# Reshaping a minibinder against a bacterial heme NO-binding domain

The target, a bacterial heme NO-binding domain-containing protein: MKGIVFTEFLEMVEEKFGYELVDLLLCEESLASGGVYTAVGTYDHGEMVTLVTNLSQQTGLPVPELLRTYGRYMFASFTRSYRPFVERATSAFELLSSVHHYIHVEVRKLYPDAELPHFTVEQPAANHLTMRYESERRLSDFAHGLIEGCLTHFNEKATVVQKKLTSDGTVVLFDIVKD

The starting design, a 63-residue, three-helix minibinder: QRRSREDRRALREMRRLARELLRDEGASDEDIDFILDEFEENGDDESYYKIFLIMMMLLMSQL

Here is the predicted structure of the unmutated complex.
């Protein structure tokens, strides 16, 4: 897992809960990194599970809720940093569909053998988008939060429902219906 | 057509992040350089939007 995932998470914790809680999370002795993260570093995803679990214990908020909060935070952080590029899309459904279409069409033209994340996007109706997503690390509530952040960026209201297609939670369906 | 100083800085940061995410997915440095250089060849808003889309996809795959 790339260090940017950790540095952005800790920035969110500081913003929403304060620096004292960040310091407490980073004092966890089981962290192989010693609680030191750089954006370009590579770290075990188990350290993210530890940080999120300890945050849940400290705040009383469920891990799924914290992961969704983090996904929303991450999307907002990226729109602040890269706004001119995000604004090329005119709706959340356009952006989400463009991610799928672009990767499977344009990247395969350049690299026919490229390893690509396994997800598919379908739009059964104008107000309805589905995303089938393989969650290798079973933290799909983060992707749920990214979708919510995307909808918020475009000032769109929708119901986002996450359904596990496998019992182990490695395949998830996001069902997105606009109001 | 002329990019602001802030836009050029944002592009450099976005390219750097996309490189690190592609490396984490197991792409070679040669493949990463080829992918990112092909997307930046024209230096237009469409090219930068494509790099942003790659970054979003790879970020979703981190968890």
């Amino acid at each position: 897992m790339k260090g940017i995932v950790f540095t952005e998470f800790l920035e969110m914790v500081e913003e929403k809960f304060g620096y004292e809680l960040v310091d407490l999370l980073l004092c966890e002795e089981s962290l192989a990194s010693g609680g030191v993260y750089t954006a370009v570093g590579t770290y075990d995803h188990g350290e993210m599970v530890t940080l999120v679990t300890n945050l849940s214990q400290q705040t009383g908020l469920p891990v799924p809720e914290l992961l969704r909060t983090y996904g929303r935070y991450m999307f907002a952080s990226f729109t602040r940093s890269y706004r001119p590029f995000v604004e090329r899309a005119t709706s959340a459904f356009e952006l989400l569909s463009s991610v799928h279409h672009y990767i499977h069409v344009e990247v395969r033209k350049l690299y026919p053998d490229a390893e690509l994340p396994h997800f598919t996007v379908e739009q059964p109706a104008a107000n309805h988008l589905t995303m089938r997503y393989e969650s290798e690390r079973r933290l799909s509530d983060f992707a749920h939060g990214l979708i919510e952040g995307c909808l918020t960026h475009f000032n769109e209201k929708a119901t986002v429902v996450q359904k596990k297609l496998t019992s182990d939670g490695t395949v998830v369906l996001f069902d997105i219906v606009k109001d | 057509q002329r990019r602001s100083r802030e836009d050029r800085r944002a592009l450099r940061e976005m390219r750097r992040l996309a490189r690190e995410l592609l490396r984490d997915e197991g792409a070679s440095d040669e493949d990463i350089d080829f992918i990112l250089d092909e997307f930046e060849e024209n230096g237009d808003d469409e090219s930068y939007y494509k790099i942003f889309l790659i970054m979003m996809m790879l970020l979703m795959s981190q968890l």

The site was largely hydrophobic. Binder helix 1 lay against target K2, I4, Y82 and F85, and helix 2 against target L110 and Y111. Helix 3 ran past target F78, V99 and Y102, bringing the binder's tail to target M1, L139 and F142. All structures and binding effects here are model predictions, and experiments might show something different.

## D31L+I54W

Binder D31 hydrogen-bonded to target Y111, and I54 touched target Y102 and V107. The pair was predicted to impair binding, and the mutant could not be placed reliably. A lost hydrogen bond or an oversized indole could be responsible.

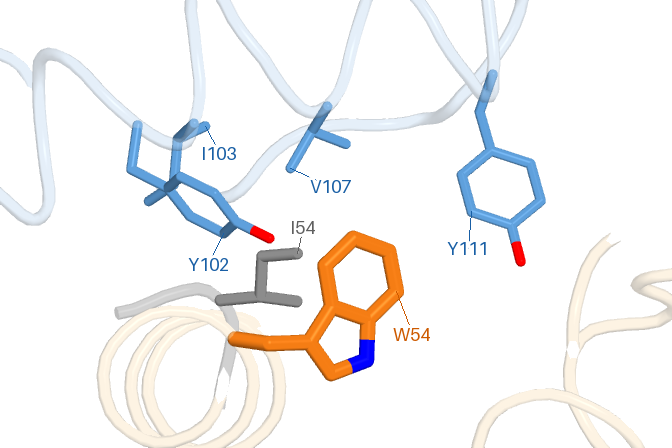
I54W beside target Y102, I103, V107 and Y111; in the close-ups, old side chains are gray, new ones orange and target residues blue. In every panel, a dashed line is a polar contact in that particular model; the discussion ignores those that don't recur across predictions.

## I35Q+Y49E

Binder I35 rested against target Y111, while Y49 covered target R88, A89, L95 and S98. Predicted affinity fell, with no dependable binding geometry. Both replacements put polar groups on partly nonpolar surface, a plausible cost even with an arginine near the glutamate.

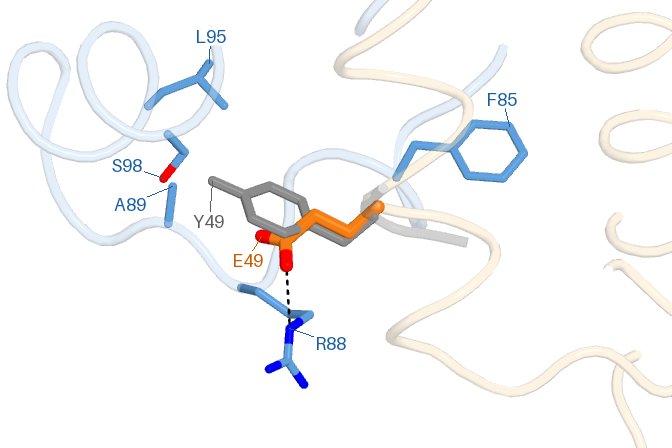
Y49E with target F85, R88, A89, L95 and S98.

## I54L

This mutant only moved the branch point of binder I54, which lay against target Y102 and V107. It was predicted to improve binding and became the best design so far. L54 met target I103 instead, and binder Y49 gained a hydrogen bond to target S98. Leucine suits helices better than isoleucine and may have let helix 3 settle more comfortably.

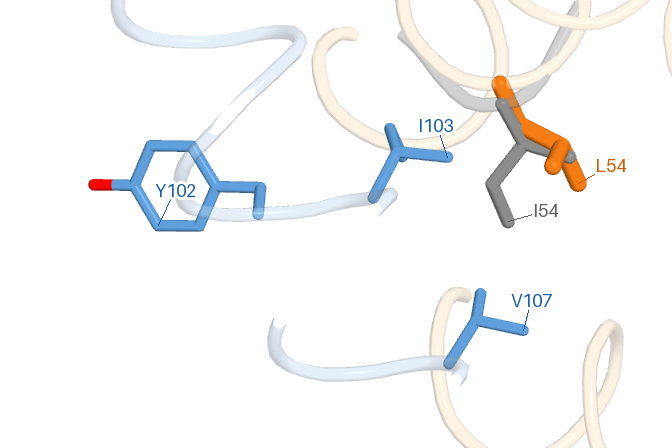
I54L near target Y102, I103 and V107.

## Y49F

Binder Y49 now touched target R88, A89 and S98, hydrogen-bonding to the serine. Removing its hydroxyl was predicted to be harmless but brought no gain, so tyrosine stayed. F49 kept all three neighbors, suggesting that the ring mattered more than the hydrogen bond.

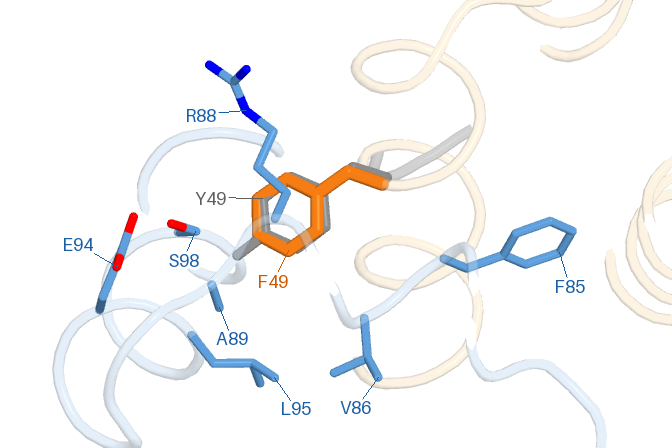
Y49F among target F85, V86, R88, A89, E94, L95 and S98.

## S61A+L63F

Binder S61 touched target P117, and the terminal L63 sat among target M1, V5, L139 and F142. The calculation favored this mutant, and both replacements were carried forward. A61 stayed against the proline, while F63 kept leucine's neighbors and added backbone hydrogen bonds to target S135 and R137. The ring may have filled the pocket better, though alanine's helix preference could also have contributed.

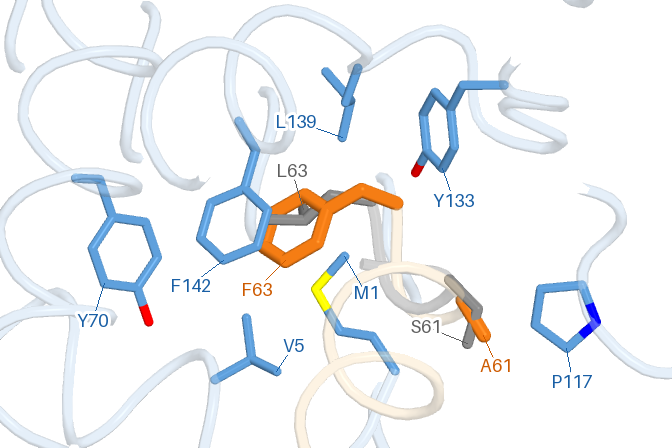
L63F and S61A with target M1, V5, Y70, P117, Y133, L139 and F142.

## I35D+L54F

In the best design so far, binder I35 leaned on target Y111, and L54 had no consistent partner. The replacements were predicted to be harmful and were dropped. Yet D35 hydrogen-bonded to Y111, and F54 reached target Y102, V107 and Y111. The new contacts do not explain the result; partly burying a carboxylate or accommodating the ring may have cost more than they returned.

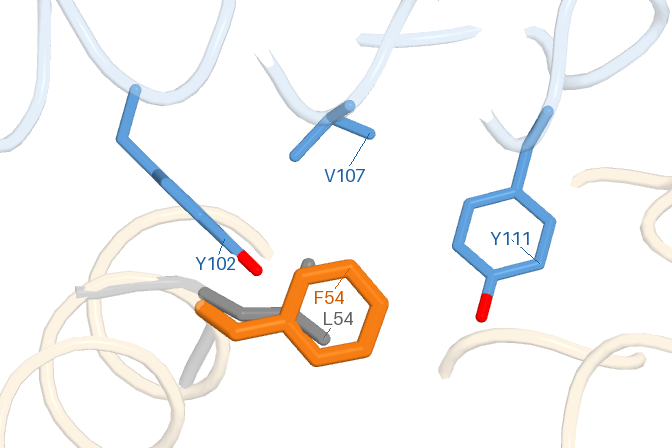
L54F against target Y102, V107 and Y111.

## A10Q+M14I

Binder A10 and M14 both faced target Y82 and F85. Predicted affinity rose, making this the best design so far. Both new residues kept those aromatic partners, and Q10 added a hydrogen bond to the backbone of target S81. That bond or the less flexible isoleucine might account for the gain.

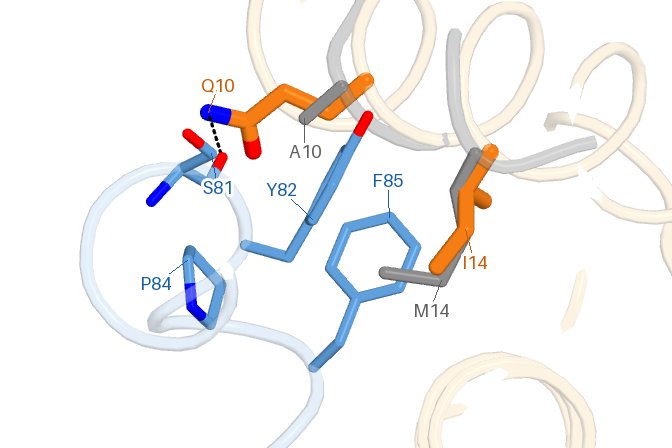
A10Q and M14I alongside target S81, Y82, P84 and F85.

## D7K+M56T+F63W

Binder D7 touched target P84, M56 touched target F75, and F63 occupied the tail pocket, now including target Y70. The calculation disfavored the combination. W63 additionally reached target M48 and L67, but K7 only grazed P84 and F85, and T56 traded F75 for target V99. A short, polar threonine probably suits that nonpolar surface poorly, although tryptophan could also have crowded its pocket.

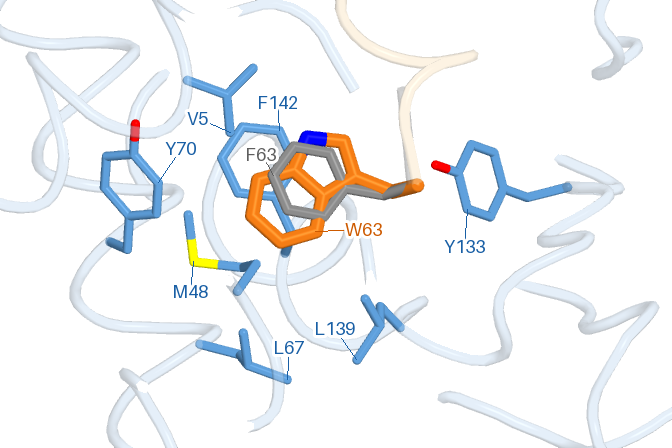
F63W amid target V5, M48, L67, Y70, Y133, L139 and F142.

## L17Y+E46W+F52V

Binder L17 brushed target Y82, E46 formed a salt bridge with target R88, and F52 nestled among target F78, F85, V86 and L95. Predicted affinity fell sharply. Y17 met target I4, W46 lay against R88 without the charge pairing, and V52 retained only F85. A hollow left by the missing ring is a likely contributor, alongside the lost salt bridge.

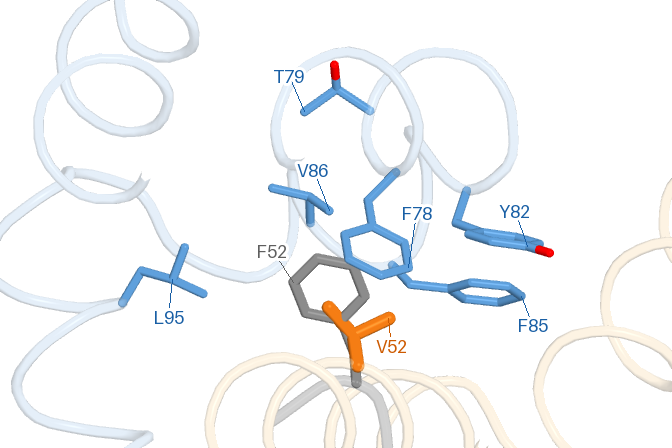
F52V with target F78, T79, Y82, F85, V86 and L95.

## Q10H+Y48D+L54V

Binder Q10 hydrogen-bonded to the backbone of target S81, Y48 touched target F85, and L54 here contacted target Y102. This mutant was strongly disfavored by the calculation. H10 lost the hydrogen bond and its hold on target Y82 and F85, while D48 and V54 kept their partners. Besides that loss, a charge beside F85 and two poorer helix formers in helix 3 may have hurt.

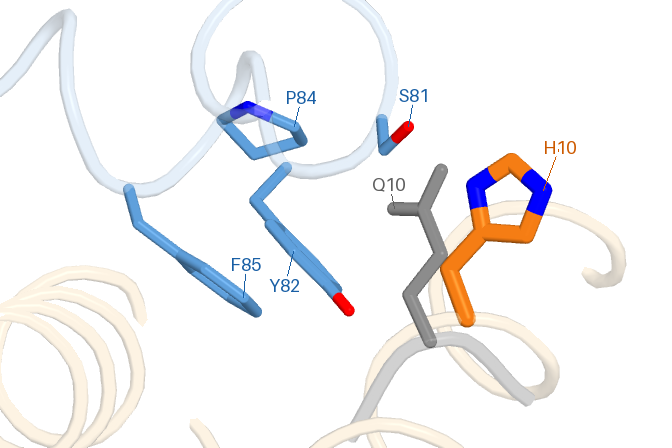
Q10H near target S81, Y82, P84 and F85.

## D31Q+E40M+M60A

Binder D31 contacted target Y111, including through a backbone hydrogen bond, and E40 had no regular target partner. M60 touched target F119, Y133 and L146. Together the replacements were predicted to be helpful, and all three were kept. Q31 preserved the Y111 contacts, M40 also lacked a steady partner, and A60 retained only the backbone hydrogen bond to Y133. Relief of crowding or the removal of two negative charges might have helped, but the contacts offer no clear explanation.

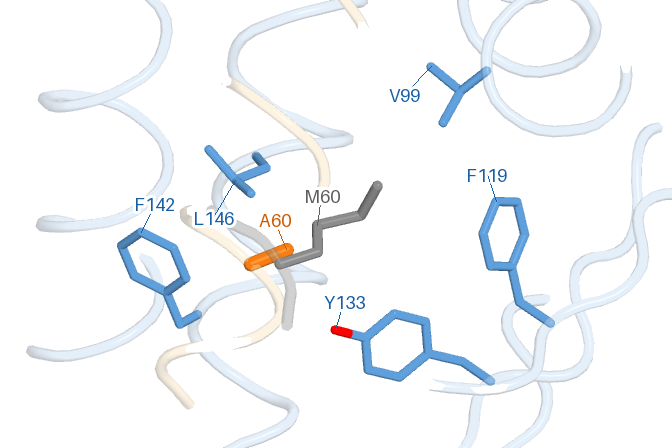
M60A with target V99, F119, Y133, F142 and L146.

## L11F+L17R

Binder L11 lay against target F85, and L17 against target I4 and F78. The mutant was predicted to impair binding severely. F11 still met F85, but R17 exchanged both nonpolar partners for a hydrogen bond to target Y82, and binder E20 lost its salt bridge to target K2. Arginine probably fitted this hydrophobic patch badly, though the bulkier F11 may share the blame.

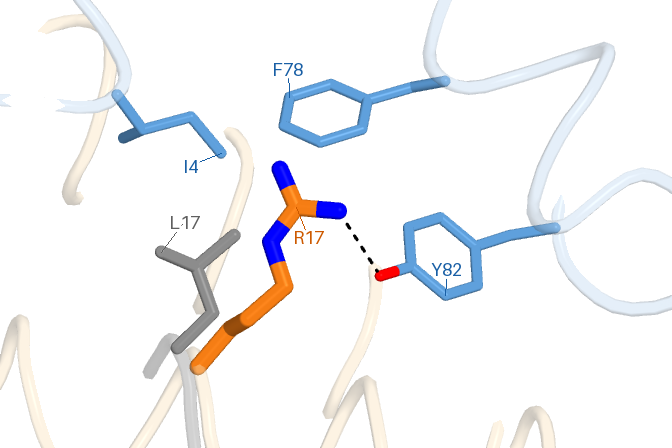
L17R beside target I4, F78 and Y82.

## L21W

Binder L21 rested against target K2. This single replacement caused a large drop in predicted affinity. W21 touched both K2 and target I4, but binder L17 lost I4, and binder M57 and L59 lost target V99 and F78, respectively. The indole seems to have acted as a wedge, disturbing packing elsewhere.

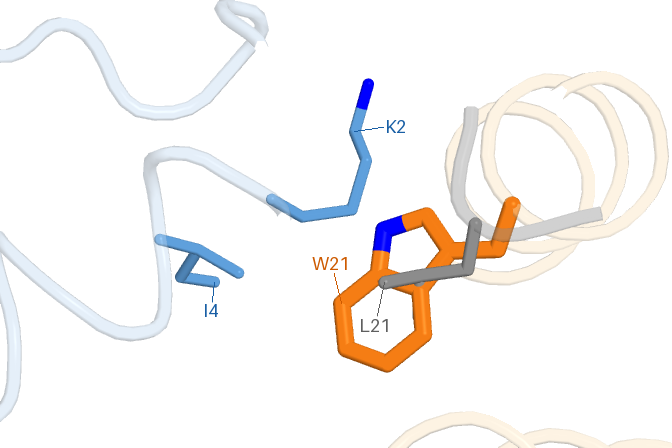
L21W next to target K2 and I4.

## M55Q+M56P

Both binder methionines touched target F78, and M56 also reached target F75. The calculation heavily disfavored the pair and yielded no trustworthy complex. Proline probably disrupted helix 3, while glutamine would bring a polar amide to an aromatic surface.

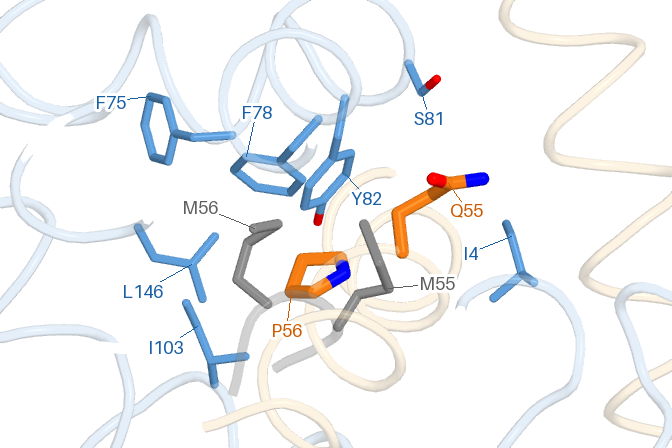
M56P and M55Q with target I4, F75, F78, S81, Y82, I103 and L146.

## Q1S+Q62L

Binder Q1 only skimmed target E87, whereas Q62 touched target M1, K2 and V5 and hydrogen-bonded to the K2 backbone. Predicted affinity fell steeply, and the binder's placement became uncertain. Leucine's side chain cannot make that bond, so Q62L is the likelier cause, although it was not tested alone.

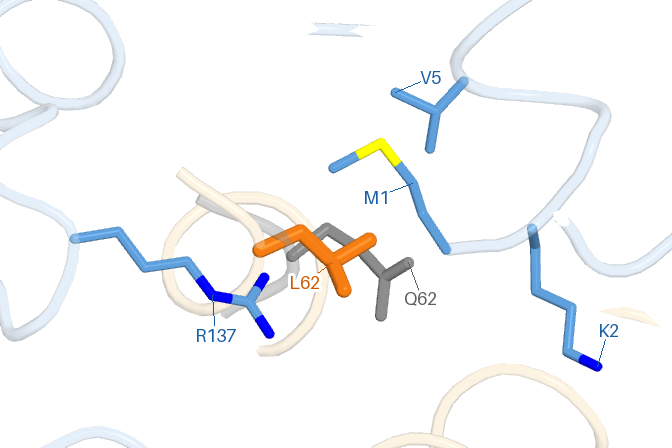
Q62L near target M1, K2, V5 and R137.

## The best design and what the target wants

The best design overall carried A10Q+M14I+D31Q+E40M+I54L+M60A+S61A+L63F. It was predicted to bind far better than the start, with a confidently modelled interface.

Its sequence: QRRSREDRRQLREIRRLARELLRDEGASDEQIDFILDEFMENGDDESYYKIFLLMMMLLAAQF

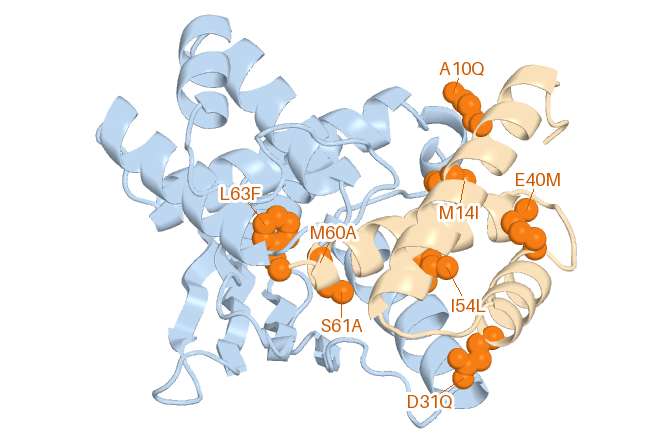
The final complex, with the target pale blue, the binder pale orange and side chains that differ from the start as orange spheres.

The predictions favor an intact, hydrophobic helix 3, with aromatic rings at binder 49 and 52, leucine at 54, and methionines at 55 and 56 against target F78. At its end, they favor alanines at 60 and 61, glutamine at 62 for the target K2 backbone, and phenylalanine at 63 near target L139 and F142.

In helix 1, they favor glutamine at binder 10 for the target S81 backbone and medium-sized aliphatic residues at 11, 14, 17 and 21. In helix 2, glutamine at 31 and isoleucine at 35 suit target Y111. Most of these preferences rest on combined replacements; only those at 21, 49 and 54 were probed singly.

The calculations argue against extra bulk at binder 21 and probably 54, charges on the nonpolar patches, a small residue at 52, and proline within helix 3. Added contacts alone were no guarantee of better predicted binding.